Editing a minibinder against very short patch repair endonuclease

The target is very short patch repair endonuclease, a bacterial enzyme that nicks DNA at T:G mismatches to begin their repair.

Target sequence: MPRLPTTPQRSYNMSRIRAKDTKPELFLRKALWAKGIRYRTHAKDLPGKPDMVIRKYGLAIFVDGEFWHGHRWEETQHIIKSNRDFWIPKIERNMKRDSEVNASLAAMGYTVFRFWEHDIRKNLNKCINQIMLYLETAEKGRLPYPPDY

The site is an exposed β-strand and the helices beside it. A 70-residue minibinder approaches it with two strands and a helix.

Starting binder: QRRRAAFVIELEQDEGGRPYLLITRYDPEGREQEFRFSPDDDPESILSQMPEEDREFVRRRREAFRRSNQ

Predicted starting complex, target first:
């Protein structure tokens, strides 16, 4: 049974954020690996350090946490009750950085997929389907098994 | 040596929690335009808003999205 994250406190919000042991990114990585897809992780030489990269097909994949990246920001910013002067500018800066990263990768010729962590947990097959279709239709798009019609 | 159009693909939800596919197109000059597809939309009216050369790529993404939301 995984250890629960530390209960939030004022000092916790100001000093550090602890990552969980189970990353949704790992679910996606394992599923792609099982389908015979080989990728690089944590490509530090690319803008934004994508979670997965397949250079042969010009593909970069991000798995974004909802809080840090402003999922449904018009609605969710109002959920933040304390330290708003700290959190709102920080999250908006992250969203701006995400847009800049997207544009930079696009200028380098990459196709970018961004998936929310909750989608990886609840809708993994939808995420995989988009990735597999991209790989099947890429110019060099031979896969370990041919696509069905 | 400018590349052809490039794309960012995202699975999103609207205010009511309904799923939509968000595709951001970057032209060779880096200008961006967003396109939203719901599972129920007729995609051809949206596809007509982008260059012909990009439509099949986007149509395939939208079709996979539609099937996943049946």
């Amino acid at each position: 049974m995984p250890r629960l994250p530390t209960t939030p406190q004022r000092s916790y919000n100001m000093s550090r954020i602890r990552a969980k042991d189970t990353k949704p990114e790992l679910f996606l990585r394992k599923a792609l690996w099982a389908k015979g897809i080989r990728y690089r992780t944590h490509a530090k030489d690319l803008p934004g350090k994508p979670d997965m990269v397949i250079r042969k097909y010009g593909l970069a994949i991000f798995v974004d946490g909802e809080f840090w990246h402003g999922h449904r920001w018009e609605e969710t910013q109002h959920i933040i009750k304390s330290n708003r002067d700290f959190w709102i500018p920080k999250i908006e800066r992250n969203m701006k950085r995400d847009s800049e990263v997207n544009a930079s990768l696009a200028a380098m010729g990459y196709t970018v997929f961004r998936f929310w962590e909750h989608d990886i947990r609840k809708n993994l097959n939808k995420c995989i389907n988009q990735i597999m279709l991209y790989l099947e239709t890429a110019e060099k798009g031979r896969l370990p098994y041919p696509p069905d019609y | 040596q400018r590349r052809r159009a490039a794309f960012v693909i995202e699975l999103e939800q609207d205010e009511g929690g309904r799923p939509y596919l968000l595709i951001t197109r970057y032209d060779p000059e880096g200008r961006e335009q967003e396109f939203r597809f719901s599972p129920d939309d007729d995609p051809e009216s949206i596809l007509s808003q982008m260059p012909e050369e990009d439509r099949e790529f986007v149509r395939r993404r939208r079709e996979a999205f539609r099937r996943s939301n049946q």

The binder's first strand pairs with the target's strand through backbone hydrogen bonds at Val112 and Arg114, while its second helix lies along target residues Lys126 to Tyr134. Every structure and effect on binding here comes from computation rather than measurement. Each variant makes two edits to the best design so far, and edited residues always belong to the binder.

1. The first variant is p.Val8Leu/p.Arg61Val. Val8 rests on target Asn102 and Val112, while Arg61 lies against Leu133 and shares a hydrogen bond involving backbone with Gln130. The binder ends up with worse predicted binding, and the starting design stays. The new residues keep those contacts, and Leu8 also reaches target Arg114, which binder Glu10 no longer touches. The larger leucine may crowd the strand's surface, although either edit could be responsible.

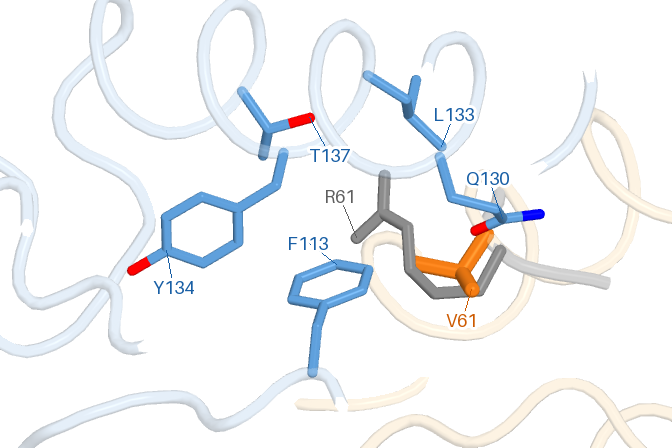
Close-up of p.Arg61Val near target Gln130 and Leu133, with the old side chain gray, the new one orange and target residues blue. Only one of the repeated predictions is pictured each time, with dashes for its possible hydrogen bonds; the text goes by what most predictions agree on, which may be fewer bonds.

2. In p.Arg3Glu/p.Glu12Asp, the original Arg3 only grazes target Ala107 and Met108, while Glu12 rests on and hydrogen-bonds to Trp116. This variant shows a large loss in computed affinity. It has no reliable placement on the target, so contacts cannot tell us whether the charge reversal or the shorter acid is at fault.

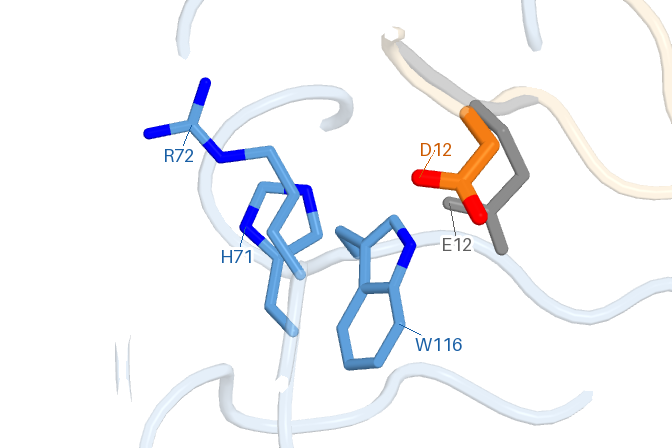
Close-up of p.Glu12Asp near target His71, Arg72 and Trp116, with the designs superimposed.

3. Next, p.Val8His/p.Ala64His replaces the valine on target Asn102 and Val112 and an alanine that brushes Gln130 and Leu133. Under these edits, the interface is predicted to become much weaker. Again no dependable arrangement emerges. A polar ring may suit one or both of these partly hydrophobic surfaces poorly.

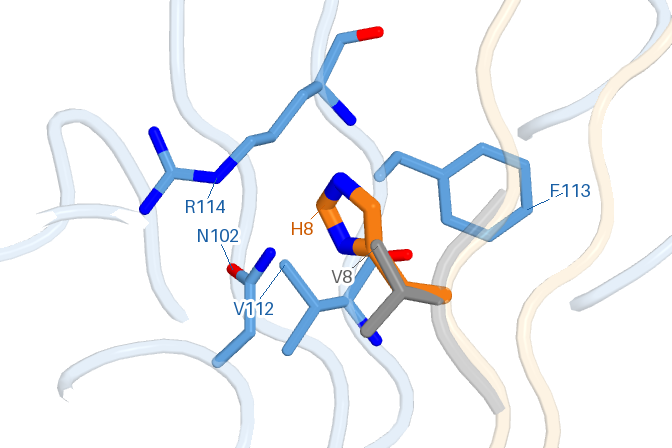
Close-up of p.Val8His near target Asn102, Val112 and Arg114, with the designs superimposed.

4. With p.Phe7Leu/p.Leu11Ala, both edits fall in the first strand. Phe7 pairs its backbone with target Val112, and Leu11 nestles against Phe115, Lys126 and Cys127. Predicted affinity worsens sharply. The binder moves elsewhere, with Leu7 bonding to target Lys81 and Ser82 and Ala11 finding no lasting partner. Shrinking both side chains plausibly removes support for the original strand pairing.

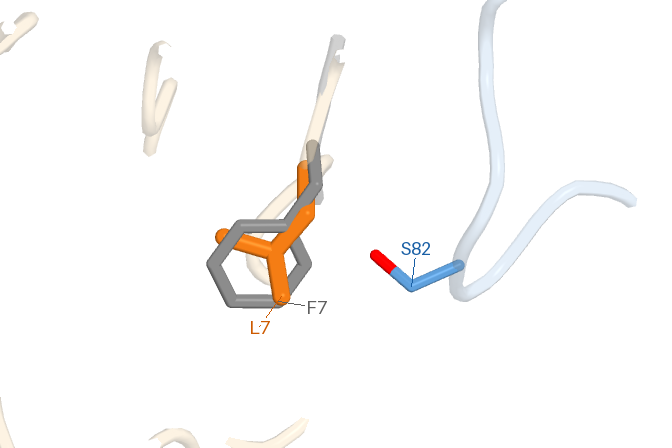
Close-up of p.Phe7Leu near target Ser82, with the designs superimposed.

5. Variant p.Ala6Ser/p.Glu12Asp changes the alanine resting on target Ala106 and the glutamate bonded to Trp116. The binder ends up binding far better in the prediction, and both edits carry forward. Ser6 adds a hydrogen bond to the backbone of target Ala106. Asp12 touches and hydrogen-bonds to both His71 and Trp116, despite the nearby negative charge of target Asp119. The added bonds probably help. Since variant 2 also had Asp12, suspicion there shifts toward Glu3.

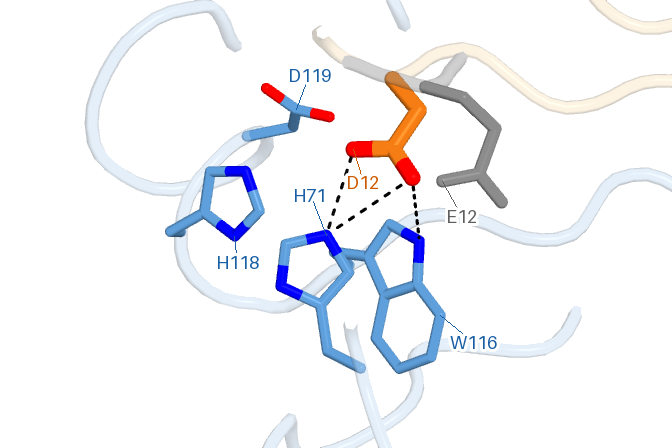
Close-up of p.Glu12Asp near target His71, Trp116 and Asp119.

6. In p.Glu10Val/p.Phe65Pro, the outgoing Glu10 lies against target Arg114, and Phe65 just reaches Gln130. The computed result is a large loss in affinity. Val10 only skims target Arg114 and Trp116. Pro65 meets Asn129, but binder Ser68 and Asn69 both let go of target Lys126. Proline lacks the backbone NH a helix needs, so it may distort the helix end, while valine may be too short for its position.

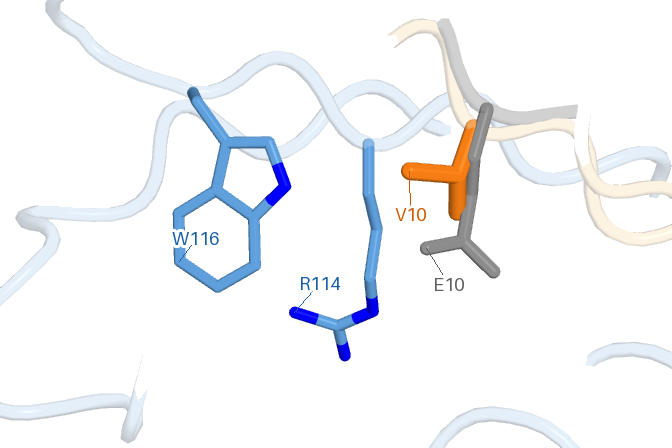
Close-up of p.Glu10Val near target Arg114 and Trp116.

7. The pair p.Phe57Val/p.Ala64Ile alters the second helix, where Phe57 sits on target Tyr134 and Ala64 lightly touches Gln130 and Leu133. The interface is expected to become much weaker. No trustworthy complex is available to inspect. Both new side chains branch at the β-carbon, a shape that helices tend to disfavor, which may be the difficulty.

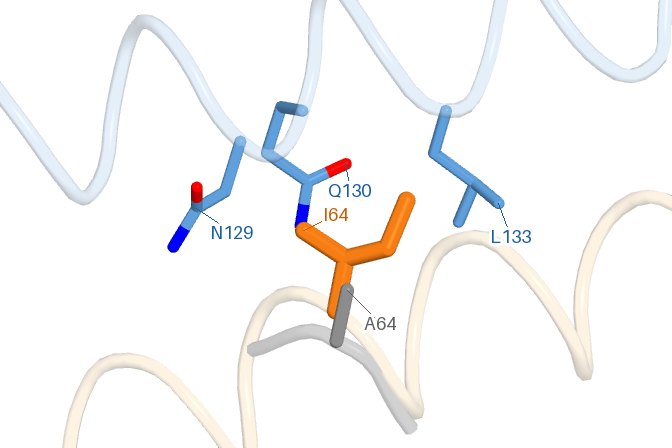
Close-up of p.Ala64Ile near target Asn129, Gln130 and Leu133, with the designs superimposed.

8. Variant p.Glu15Lys/p.Phe57Leu revisits the ring on target Tyr134 and changes a loop glutamate that touches Arg72 and lies near the like-charged Glu75. Predicted affinity is maintained, and neither edit is kept. Lys15 rests on target Glu75, while Leu57 leaves Tyr134 and only grazes Thr137. Binder Leu11 and Arg61 add contacts. Gains may offset the lost ring contact, or neither edited position may matter much.

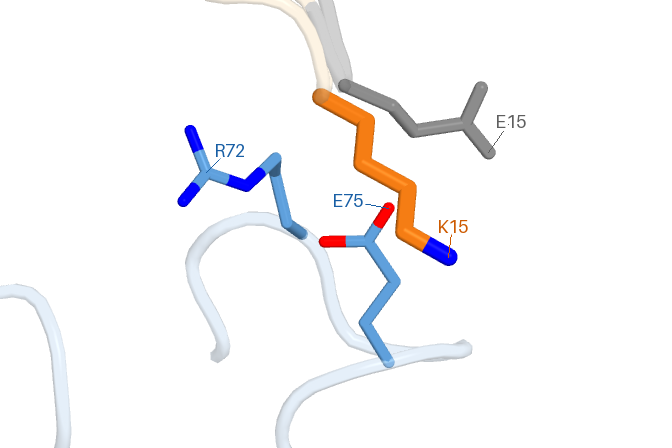
Close-up of p.Glu15Lys near target Arg72 and Glu75.

9. In p.Glu10Phe/p.Ser68Asp, the original residues lie against target Arg114 and Lys126, respectively. The binder is predicted to bind about as well as before, so variant 5 remains the best design so far. Phe10 spans target Arg114 and Trp116, and Asp68 stays on Lys126 while hydrogen-bonding to Asn129. Position 10 apparently need not be acidic, but these extra contacts bring no net benefit.

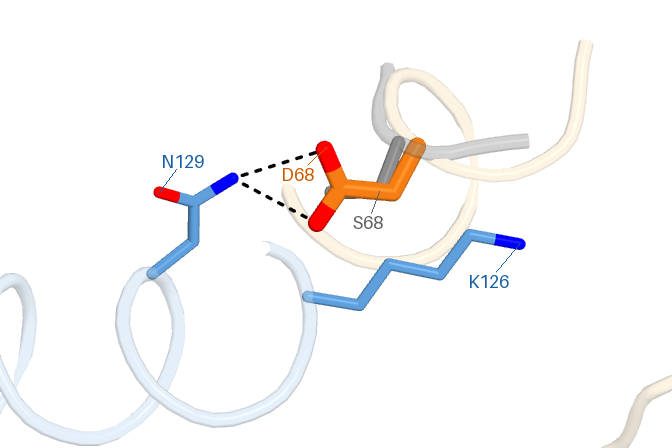
Close-up of p.Ser68Asp near target Lys126 and Asn129.

10. Variant p.Arg3Asn/p.Phe7Tyr replaces an arginine at the fringe of target Ala107 and the phenylalanine whose backbone pairs with Val112. Computed affinity falls steeply. The binder has no convincing placement, and the old contacts do not explain such sensitivity. Both positions have now appeared in two losing variants, always alongside another edit.

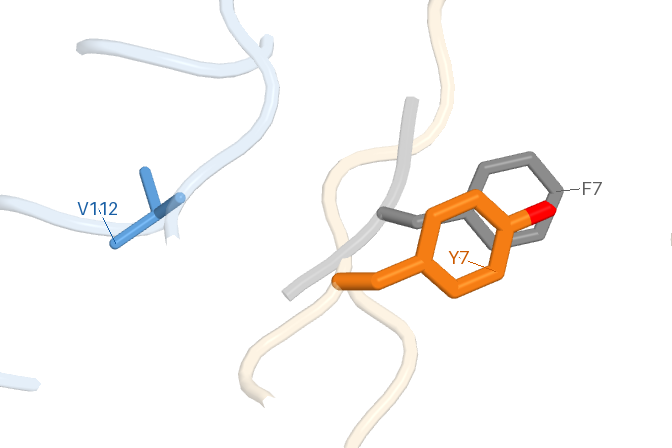
Close-up of p.Phe7Tyr near target Val112.

11. Next comes p.Arg4His/p.Ala64Leu. Arg4 has no consistent partner, and Ala64 scarcely reaches target Gln130 and Leu133. The modelled interface becomes stronger, and both edits carry forward. His4 meets target Tyr145, Leu64 settles against Asn129, Gln130 and Leu133, and binder Phe57 and Arg61 gain contacts with target Pro144 and Tyr134. Leucine may fill the gap while suiting a helix better than the histidine or isoleucine tried earlier, though His4 may share the credit.

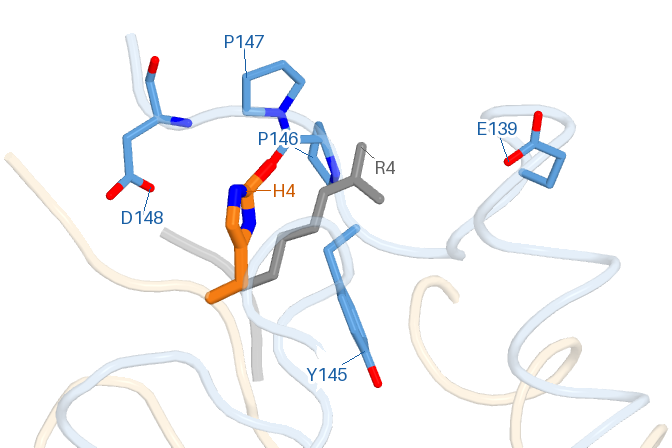
Close-up of p.Arg4His near target Tyr145, Pro146 and Asp148.

12. In p.Arg3Ala/p.Arg61Tyr, the outgoing Arg3 brushes target Asp148, while Arg61 bonds to Gln130 and lies along Leu133 and Tyr134. Predicted affinity worsens, and the edits are dropped. Ala3 makes no lasting contact. Tyr61 touches target Phe113, Gln130, Leu133 and Tyr134, and hydrogen-bonds to the backbone of Tyr134. This broader footprint does not explain the loss, and losing either arginine could be the cause.

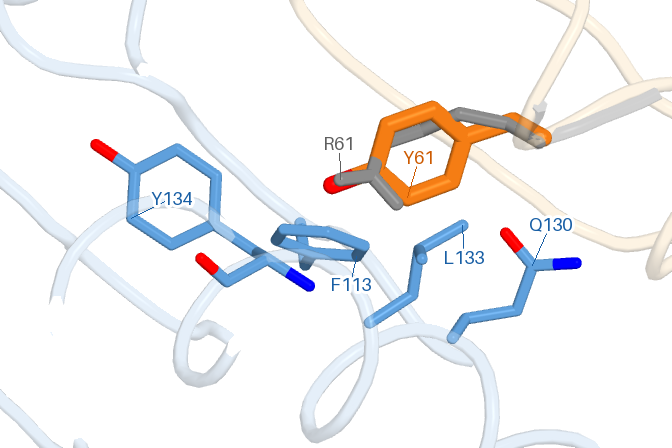
Close-up of p.Arg61Tyr near target Phe113, Gln130, Leu133 and Tyr134.

13. Variant p.Leu11Pro/p.Glu15Ser changes the leucine against target Phe115, Lys126 and Cys127 and the glutamate beside Glu75. Predicted binding ends up about the same, and the best design so far stands. Pro11 keeps only target Phe115. Ser15 replaces charge repulsion with a hydrogen bond to Glu75, and binder Glu10 gains one to target Trp116. These may compensate for proline, which usually fits strands poorly.

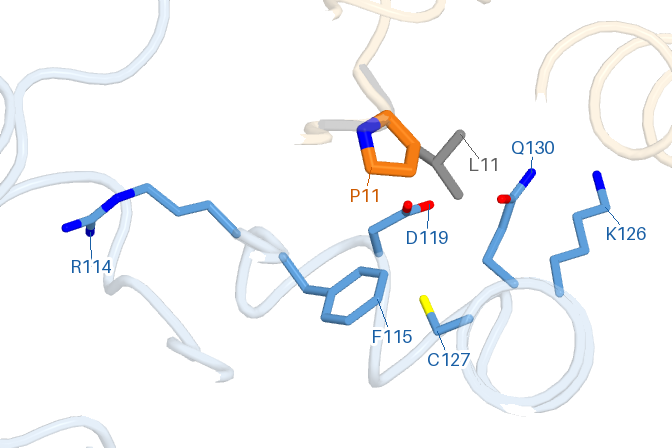
Close-up of p.Leu11Pro near target Phe115, Lys126 and Cys127.

14. With p.Asp12Arg/p.Gln13Met, the edits replace the aspartate bonded to target His71 and Trp116 and a glutamine that skims Arg72, Asp119, Lys122 and Asn123. The variant shows a large loss in predicted affinity. Arg12 still touches target Trp116 but makes neither hydrogen bond, and Met13 stays peripheral. Losing those bonds seems to outweigh any relief of repulsion from target Asp119.

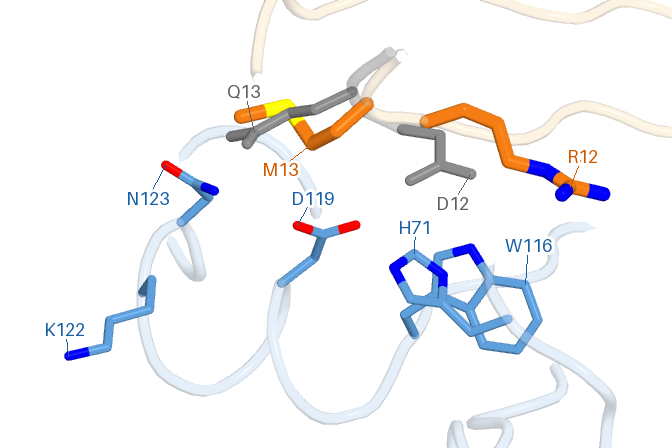
Close-up of p.Asp12Arg/p.Gln13Met near target His71, Trp116 and Asp119.

15. The pair p.Asp12Lys/p.Phe57Tyr again changes the aspartate at target His71 and Trp116, along with the ring on Tyr134 and Pro144. The interface is expected to become much weaker. Tyr57 keeps both partners, whereas Lys12 has no stable contact and binder Leu11 slips off target Lys126. Position 12 is the likelier cause, since lysine cannot accept hydrogen bonds as aspartate does.

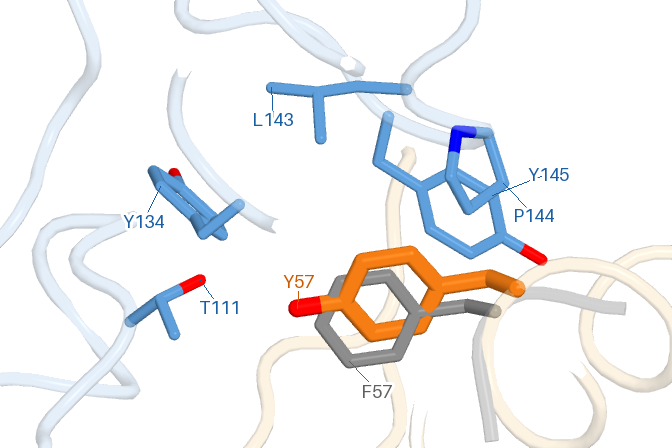
Close-up of p.Phe57Tyr near target Tyr134 and Pro144.

16. In p.Ser6Gln/p.Glu10Arg, the original Ser6 bonds to the backbone of target Ala106, and Glu10 lies on Arg114. Computed affinity improves, and both edits carry forward. Gln6 gives up the hydrogen bond but touches target Ala106 and Gly109. Arg10 stretches across target Arg114 and Trp116 and forms a salt bridge with target Asp64. That bridge may outweigh repulsion from Arg114. Phenylalanine covered similar ground in variant 9 without a bridge or a gain, although neither variant isolates position 10.

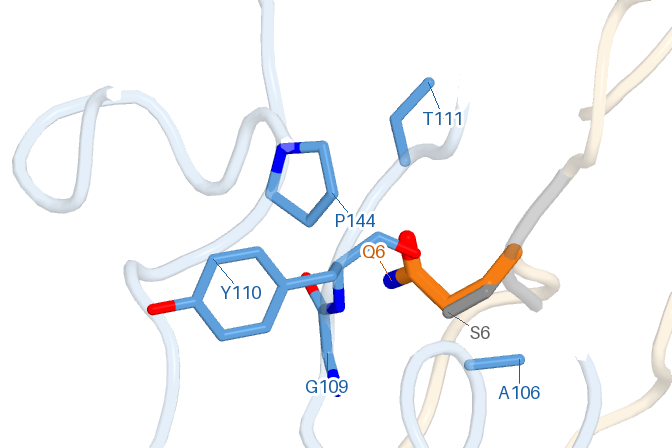
Close-up of p.Ser6Gln near target Ala106 and Gly109.

17. Variant p.Phe7Tyr/p.Asp12Ala edits the residue paired with target Val112 and the aspartate bonded to His71 and Trp116. The binder ends up with worse predicted binding, and the edits are dropped. Tyr7 preserves the backbone pairing, but Ala12 loses steady contact with the target. The missing hydrogen bonds are a likely reason, though tyrosine may contribute, having also appeared in variant 10.

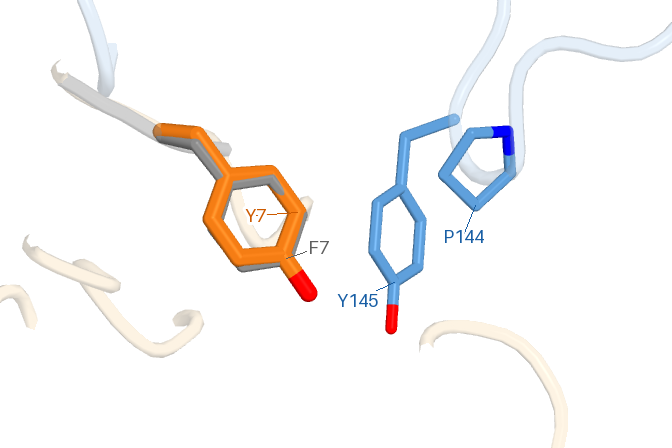
Close-up of p.Phe7Tyr near target Pro144 and Tyr145.

The overall best is variant 16, which differs from the start by p.Arg4His/p.Ala6Gln/p.Glu10Arg/p.Glu12Asp/p.Ala64Leu. It has a confidently modelled interface and is predicted to bind far better than the starting design.

Final binder: QRRHAQFVIRLDQDEGGRPYLLITRYDPEGREQEFRFSPDDDPESILSQMPEEDREFVRRRRELFRRSNQ

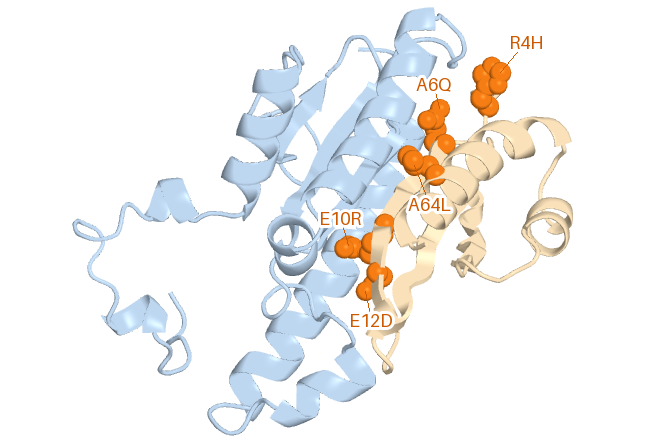
The final complex, with the target pale blue, the binder pale orange and side chains that differ from the start as orange spheres.

For this target, the predictions favor a binder strand whose positions 7 and 9 pair with the backbone of target Val112 and Arg114. The clearest side-chain preference is at binder position 12, where a short acid can hydrogen-bond to target His71 and Trp116. Position 10 does well with a long, positive side chain reaching target Asp64, and position 6 accepts serine or glutamine beside target Ala106.

Hydrophobic packing supports these polar contacts. The favored design keeps Val8 on target Val112, Leu11 on Phe115, and Tyr26, which was never edited, on the helix carrying Ala106. Along the binder's second helix, Phe57 meets target Tyr134, while Arg61 and Leu64 lie against target Gln130 and Leu133. Binder positions 11, 15, 57 and 68 each tolerate at least one substitution.

The predictions argue against a basic residue or alanine at binder position 12, and against proline or new β-branched residues in the second helix. They also favor leaving Arg3, Phe7, Val8 and Arg61 alone, since every variant that changes one of them fares worse. All edits came in pairs, so each of these preferences remains an inference.